User: The target is an ArsR family transcriptional regulator from bacteria.

Target sequence: MNPYVHPARDDITLTGVLAALGDPTRLAIVRRLAETADGLSCSQACPTGEVPKSTLSNHYRVLREAGVVRMEKRGVENVNTLRRDDLDTRFPGLIDQVIAAAAAETVR

Starting nanobody, numbered sequentially rather than by an antibody scheme: QLQLVESGGGLVQAGGSMRLSCAASRNFRGYFMGWHRQAPGKQRELVAKIFSHNAEYADSVKGRFTISRDNTKNTVYLQMNSLKVEDTAVYYCAAYSVATREVYWGQGTQVTVSS

Backbone model:
Amino acid sequence: MNPYVHPARDDITLTGVLAALGDPTRLAIVRRLAETADGLSCSQACPTGEVPKSTLSNHYRVLREAGVVRMEKRGVENVNTLRRDDLDTRFPGLIDQVIAAAAAETVR
Amino acid sequence: QLQLVESGGGLVQAGGSMRLSCAASRNFRGYFMGWHRQAPGKQRELVAKIFSHNAEYADSVKGRFTISRDNTKNTVYLQMNSLKVEDTAVYYCAAYSVATREVYWGQGTQVTVSS
Repeated sequence: MNPYVHPARDDITLTGVLAALGDPTRLAIVRRLAETADGLSCSQACPTGEVPKSTLSNHYRVLREAGVVRMEKRGVENVNTLRRDDLDTRFPGLIDQVIAAAAAETVR
Repeated sequence: QLQLVESGGGLVQAGGSMRLSCAASRNFRGYFMGWHRQAPGKQRELVAKIFSHNAEYADSVKGRFTISRDNTKNTVYLQMNSLKVEDTAVYYCAAYSVATREVYWGQGTQVTVSS
């Protein structure tokens, strides 16, 4: 059982997803989650380690409530995964293009 | 602008049941919906919230209250069973925009539980 509130696939909205991705820290979290299929704990997915824990927790809540990230309790830690199948079904190509564009910005 | 109108409140004896309704002026896709309450002299507190098929409850109401939604009627319900005197409060419907993080409130409905 997942104790965290998540939208069903059909309740994920474009504006909700775009608003959630429109923050440098949340975008960095998404890029890191895209690198692994098994998910990451909040500390493993932290983009720099300089973000306070309370701020990081709020970023994950925003991503979770928008339907970008799924948070599941596994033992004593919360593991986060990118909801790629749901996002690809709802908005084909969107998440991949966002990740690619974000990576291009950091190379330049 | 999303508008919310609560109904169904009133007087009920302890141990009784009551169902509150919250009608939205339009479709609430992209919102999660909830009920809060405010007892005299206390701060407004979350009672329950629902998004899609998932609901969360305050510990004080778990097992007694059930939140549900009917998207065809743009309505959210709060079924309250095994009511206690301490459940006496004004109950407010709320809608939380996922995109903007804004919160919209109804005007509230009084629930009074007598012993």

Advisor: All structures and outcomes here are computed predictions, and none has been checked by experiment.

User: The first round makes S52I in the nanobody's CDR2. What happens?

Advisor: S52 rests against the target's P7 and A8, and hydrogen-bonds to D11 and the A8 backbone. With isoleucine, the nanobody is predicted to bind far worse, so the starting design remains the parent. No reliable bound structure emerges, but isoleucine lacks serine's hydrogen-bonding hydroxyl and may crowd this loop.

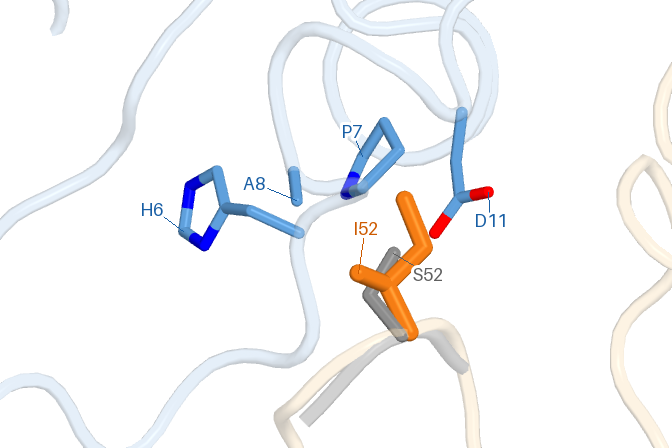
S52I laid onto the parent's pose near target P7, A8 and D11, with the old side chain gray, the new one orange and target residues blue. Only one of the repeated predictions is pictured each time, with dashes for its possible hydrogen bonds; the description keeps to bonds found in a majority of the models.

User: What about A99H in CDR3?

Advisor: A99 sits against the target's T15. The variant is expected to be a much weaker binder and cannot be placed with confidence. A histidine ring may need more room than this helix surface allows.

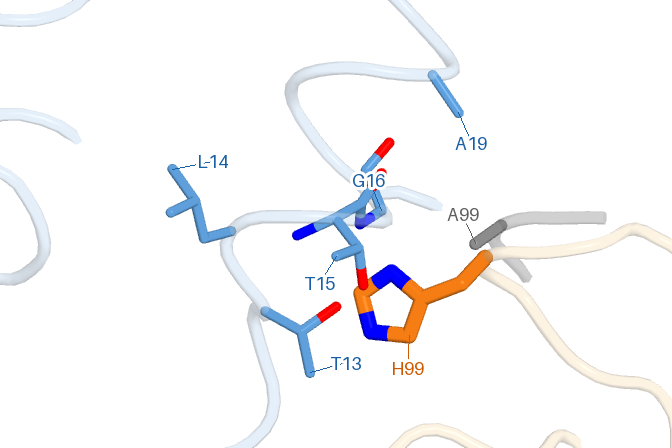
A99H on the parent's pose, beside target T15, G16 and A19.

User: How does R29W in CDR1 fare?

Advisor: R29 hydrogen-bonds to the backbone of the target's D10 and touches T13, though it also lies near the target's positive R90. Tryptophan is predicted to make binding far worse. Its contacts are uncertain, but arginine's flexible, polar reach may be worth more than any relief from charge repulsion.

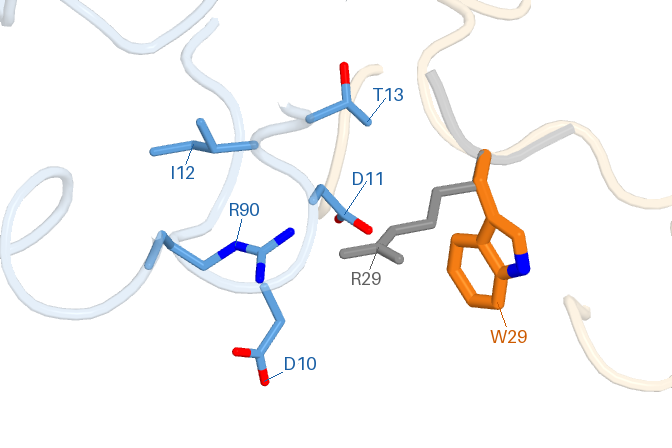
R29W overlaid on the parent's pose, with target D10, T13 and R90.

User: And R29N together with S52R?

Advisor: R29 bonds to the target's D10 backbone, and S52 to its A8 backbone and D11. This pair is predicted to bind far worse, with no dependable pose. Asparagine may be too short, or arginine too large for the serine site despite the nearby acid.

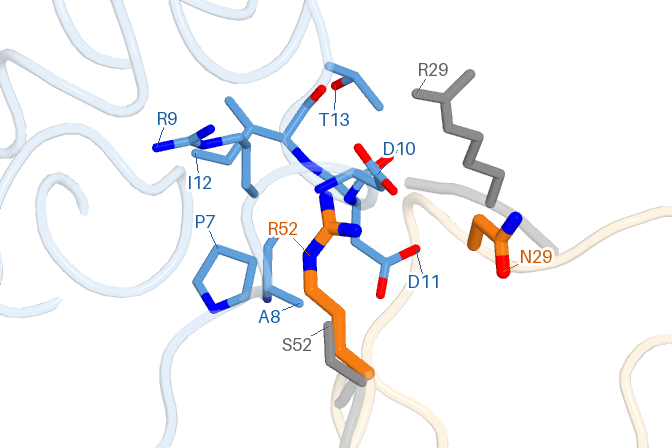
R29N and S52R on the parent's pose, near target A8, D10 and D11.

User: What do S52Y and A99Y do?

Advisor: These replace small residues, one beside the target's P7, A8 and D11, the other against its T15. A much weaker binder is expected. The complex is not confidently modelled, though crowding would fit the earlier single mutations at both sites.

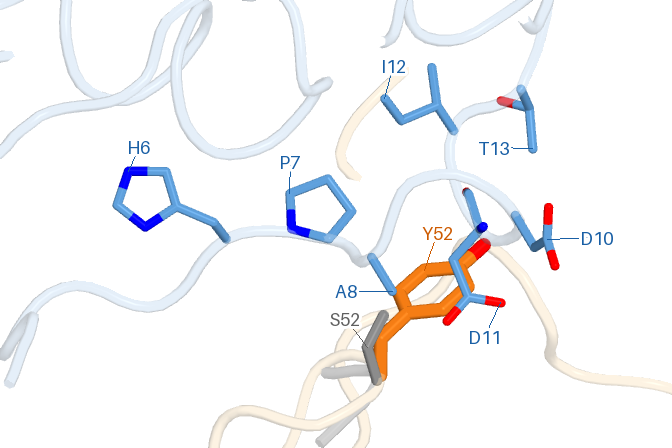
S52Y laid onto the parent's pose, among target P7, A8 and D11.

User: The next round combines F51D in CDR2 with A99S. What is the result?

Advisor: F51 lies against the target's V5 and P7, while A99 meets its T15. The combination is predicted to bind far worse, and its placement is unclear. Both mutations make a nonpolar contact polar, which could make shedding water more costly, but their effects cannot be separated.

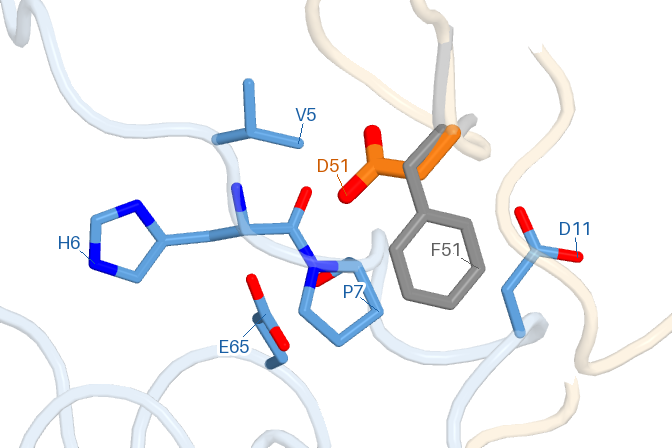
F51D on the parent's pose, facing target V5, H6 and P7.

User: How about S52G with V98T?

Advisor: S52 hydrogen-bonds to the target's A8 and D11, and V98 in CDR3 touches its A66. This is expected to be a much weaker binder, without a trustworthy pose. Glycine removes a bonding hydroxyl and may loosen CDR2, while threonine adds a hydroxyl at a nonpolar contact. Either could be responsible.

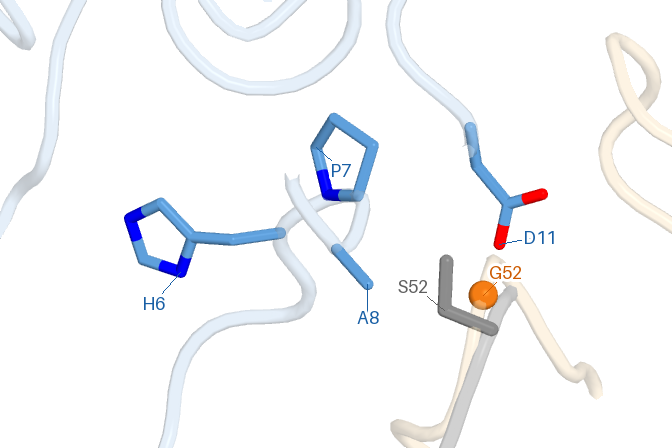
S52G overlaid on the parent's pose, by target P7, A8 and D11.

User: What does V103D in CDR3 do?

Advisor: V103 has no lasting contact with the target. The variant is predicted to bind better and becomes the parent. D103 makes no steady contact either. Elsewhere, the binder's S52 now nestles against the target's D11 instead of A8, and the binder's E56 eases away from the target's V5. The benefit may be indirect, through loop shape or overall charge, but the contacts do not establish a cause.

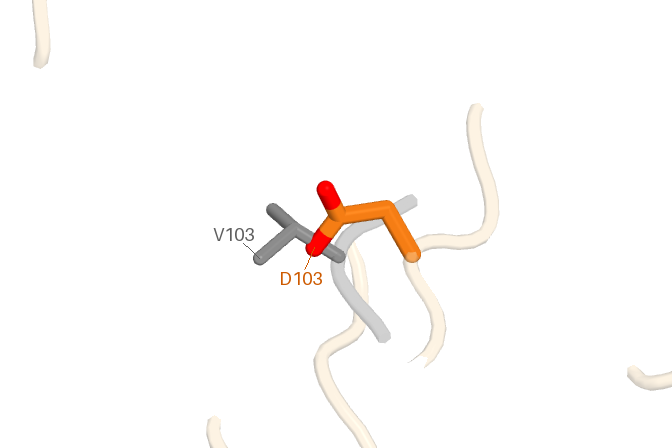
V103D, with no target residue close enough to be drawn.

User: With D103 in place, what does R29E do?

Advisor: In this parent, R29 forms a salt bridge with the target's D11. The glutamate variant is predicted to bind far worse. No clear pose is available, but reversing the charge probably turns attraction into repulsion beside the target's D10 and D11.

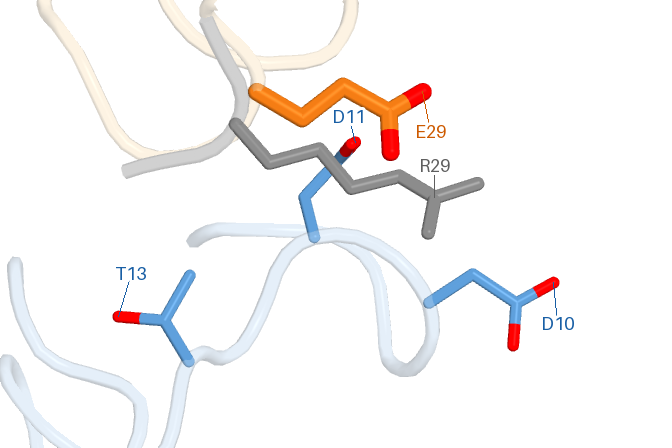
R29E on the parent's pose, near target D10, D11 and T13.

User: And G30A, next door in CDR1?

Advisor: G30 only grazes the target's D11 and T13. Adding a methyl group is expected to give a much weaker binder, whose position on the target is uncertain. Such light contacts hardly explain it, though glycine may allow a backbone shape that alanine disfavors.

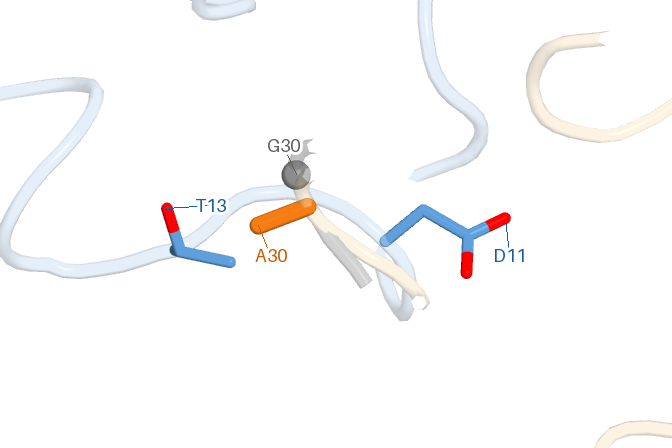
G30A laid onto the parent's pose, beside target D11 and T13.

User: What happens with F32H and F51W?

Advisor: F32 in CDR1 leans on the target's E65, and F51 covers its V5 and P7. Together the mutations are predicted to make binding far worse, leaving no convincing complex. Keeping aromatic rings is apparently insufficient: histidine may be too polar, or tryptophan too broad.

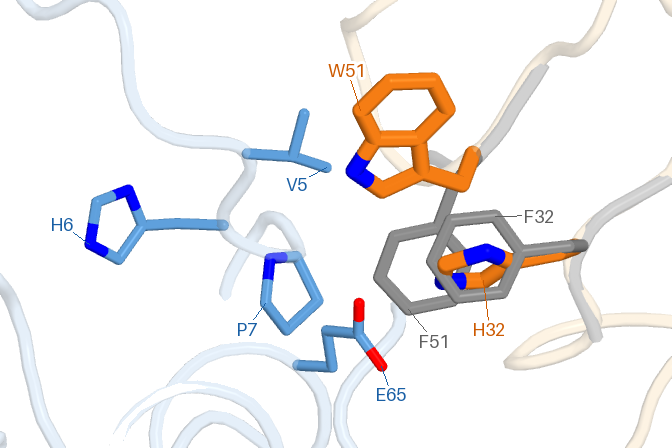
F32H and F51W on the parent's pose, with target V5, P7 and E65.

User: How does R29Y compare with the parent?

Advisor: It replaces the arginine paired with the target's D11. A much weaker binder is expected, and tyrosine's contacts cannot be assigned reliably. Tryptophan, asparagine, glutamate and tyrosine all lack arginine's positive charge, which suggests that this acidic patch favors it.

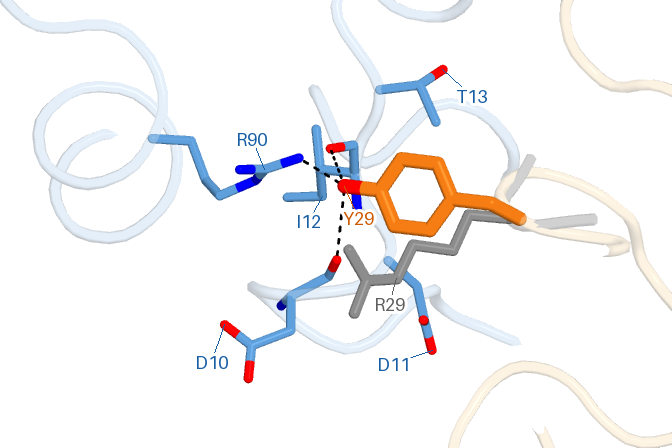
R29Y near target D10, D11, T13 and R90.

User: What about F51H with R101L?

Advisor: F51 contacts the target's V5 and P7. R101 in CDR3 makes a salt bridge to the target's E65, close to its like-charged R61. The variant is predicted to bind far worse and has no well-defined pose. Leucine cannot keep the bridge, and histidine may suit the nonpolar patch poorly, so either could contribute.

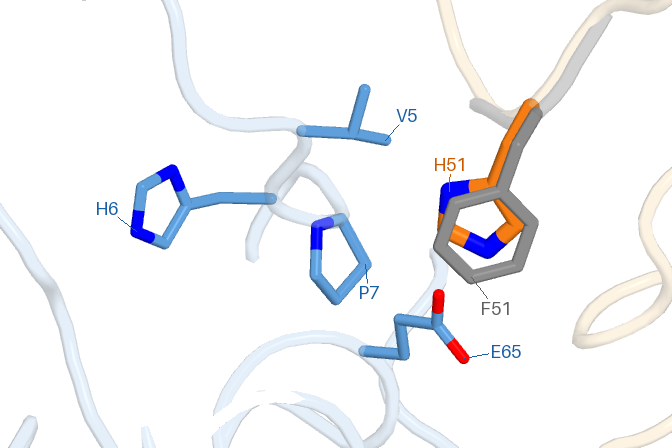
F51H overlaid on the parent's pose, near target V5, P7 and E65.

User: And A55I with R101G?

Advisor: A55 in CDR2 has no regular target partner, whereas R101 pairs with the target's E65. This design is expected to be a much weaker binder, with its placement unresolved. Losing the salt bridge is a plausible cause shared with the previous round, although neither changes R101 alone.

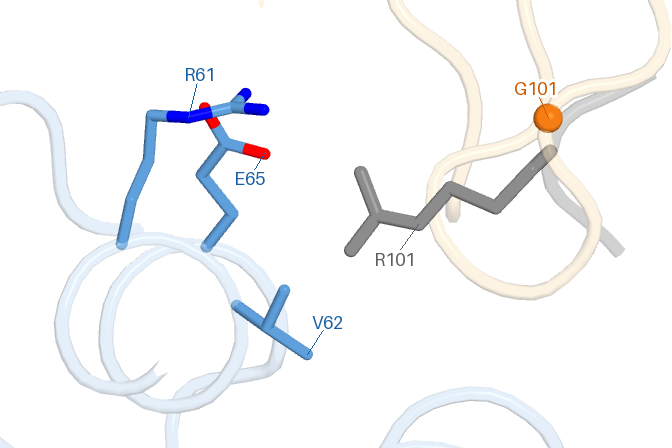
R101G on the parent's pose, opposite target R61, V62 and E65.

User: What comes of G30Q and F32R?

Advisor: G30 brushes the target's D11 and T13, and F32 rests on its E65. The pair is predicted to bind worse, so the parent stays. Q30 lies against the target's T13 and hydrogen-bonds to T15, R32 forms a salt bridge with E65, and the binder's N71 gains a hydrogen bond to D11.

However, the binder's N54 loses its hydrogen bond to the target's H6 backbone, while V98 and A99 lose their contacts with the target's A66 and T15. The new interactions may shift the nanobody at the expense of its CDR2 and CDR3 fit.

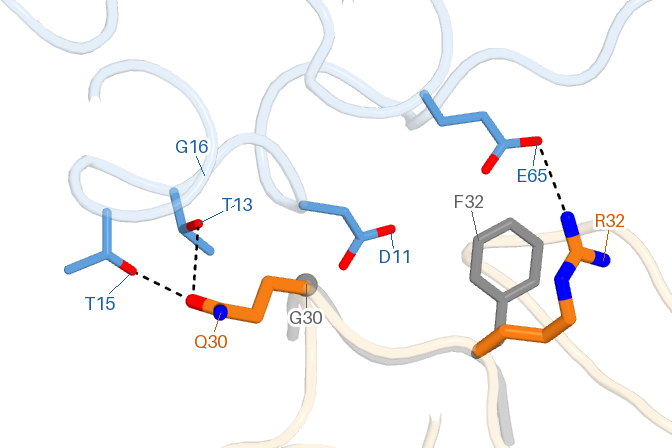
G30Q and F32R with target D11, T13, T15 and E65.

User: How do E56D and Y96Q fare?

Advisor: E56 in CDR2 just reaches the target's V5, and Y96 in CDR3 has no persistent target contact. The result is expected to be a stronger binder, and both mutations join V103D in the parent. Neither new residue holds a steady contact, so the interface offers no clear explanation. A shorter acid might keep charge away from nonpolar V5, or glutamine might alter how CDR3 sits.

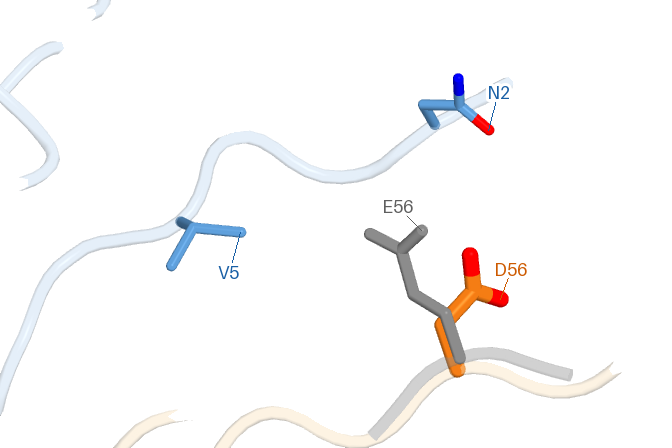
E56D near target N2 and V5.

User: On that parent, what do F51T and V98Y do?

Advisor: F51 meets the target's V5 and P7, and V98 meets its A66. This variant is predicted to bind far worse, with no credible bound arrangement. Threonine may cover too little of the first patch, while tyrosine may overfill the second.

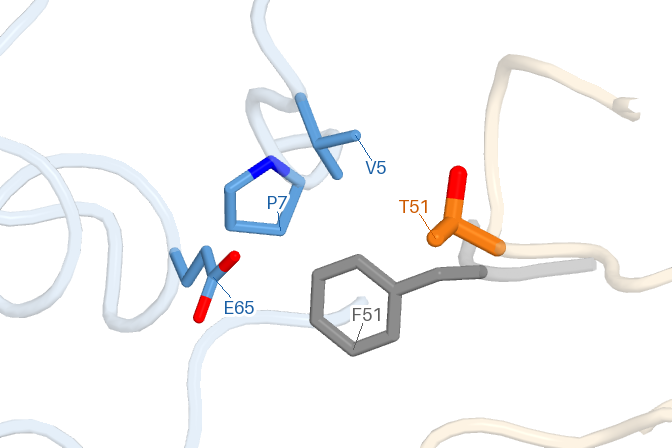
F51T laid onto the parent's pose, by target V5, P7 and E65.

User: What about H53I with D56E?

Advisor: H53 in CDR2 lightly touches the target's A8, and D56, here returned to glutamate, has no stable target contact. A weaker binder is expected, so neither mutation is kept. I53 still only skims A8, and E56 finds no steady partner, leaving the drop unexplained by contacts. A preference for aspartate at 56 would fit, but H53I could equally be the cause.

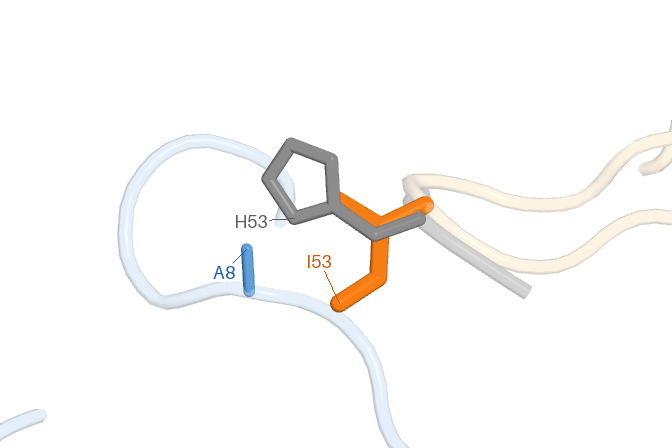
H53I beside target A8.

User: Which design ranks best overall?

Advisor: The nanobody carrying E56D, Y96Q and V103D is predicted to bind far better than the start, with moderate confidence in its modelled interface.

Its sequence is: QLQLVESGGGLVQAGGSMRLSCAASRNFRGYFMGWHRQAPGKQRELVAKIFSHNADYADSVKGRFTISRDNTKNTVYLQMNSLKVEDTAVYYCAAQSVATREDYWGQGTQVTVSS

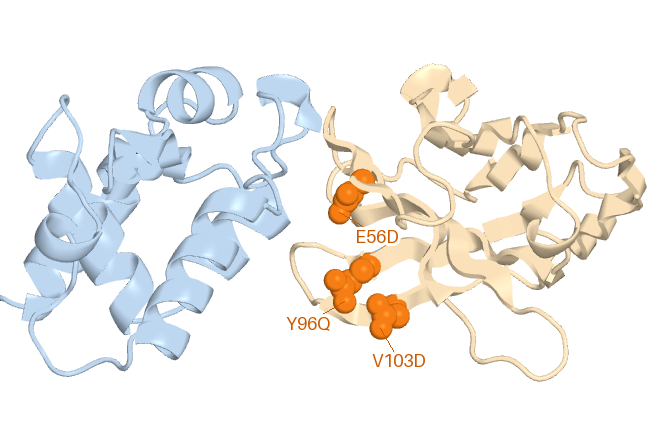
The whole final complex, with the target pale blue, the binder pale orange and the side chains changed by E56D, Y96Q and V103D as orange spheres.

User: What does this target want from a binder?

Advisor: The predictions favor hydrogen-bond donors and positive charge around the target's A8, D10 and D11. In the best design, the binder's small S52 bonds to the A8 backbone and D11, R29 bonds to the D10 backbone, and framework R69 supplies a salt bridge to D11.

They also favor nonpolar side chains of matching size: the binder's F51 on the target's V5 and P7, V98 on its A66, and little A99 on its T15. The target's E65 is met by the binder's F32 ring and positive R101. Support for F32, F51, V98 and R101 is less direct, since they change only in paired mutations.

In the binder, the predictions argue against bulk at 52 or 99, giving up arginine at 29, replacing G30, or gaining polar contacts at the cost of existing packing. They favor keeping those contact residues, with D103 and the D56 and Q96 pair outside the steady interface.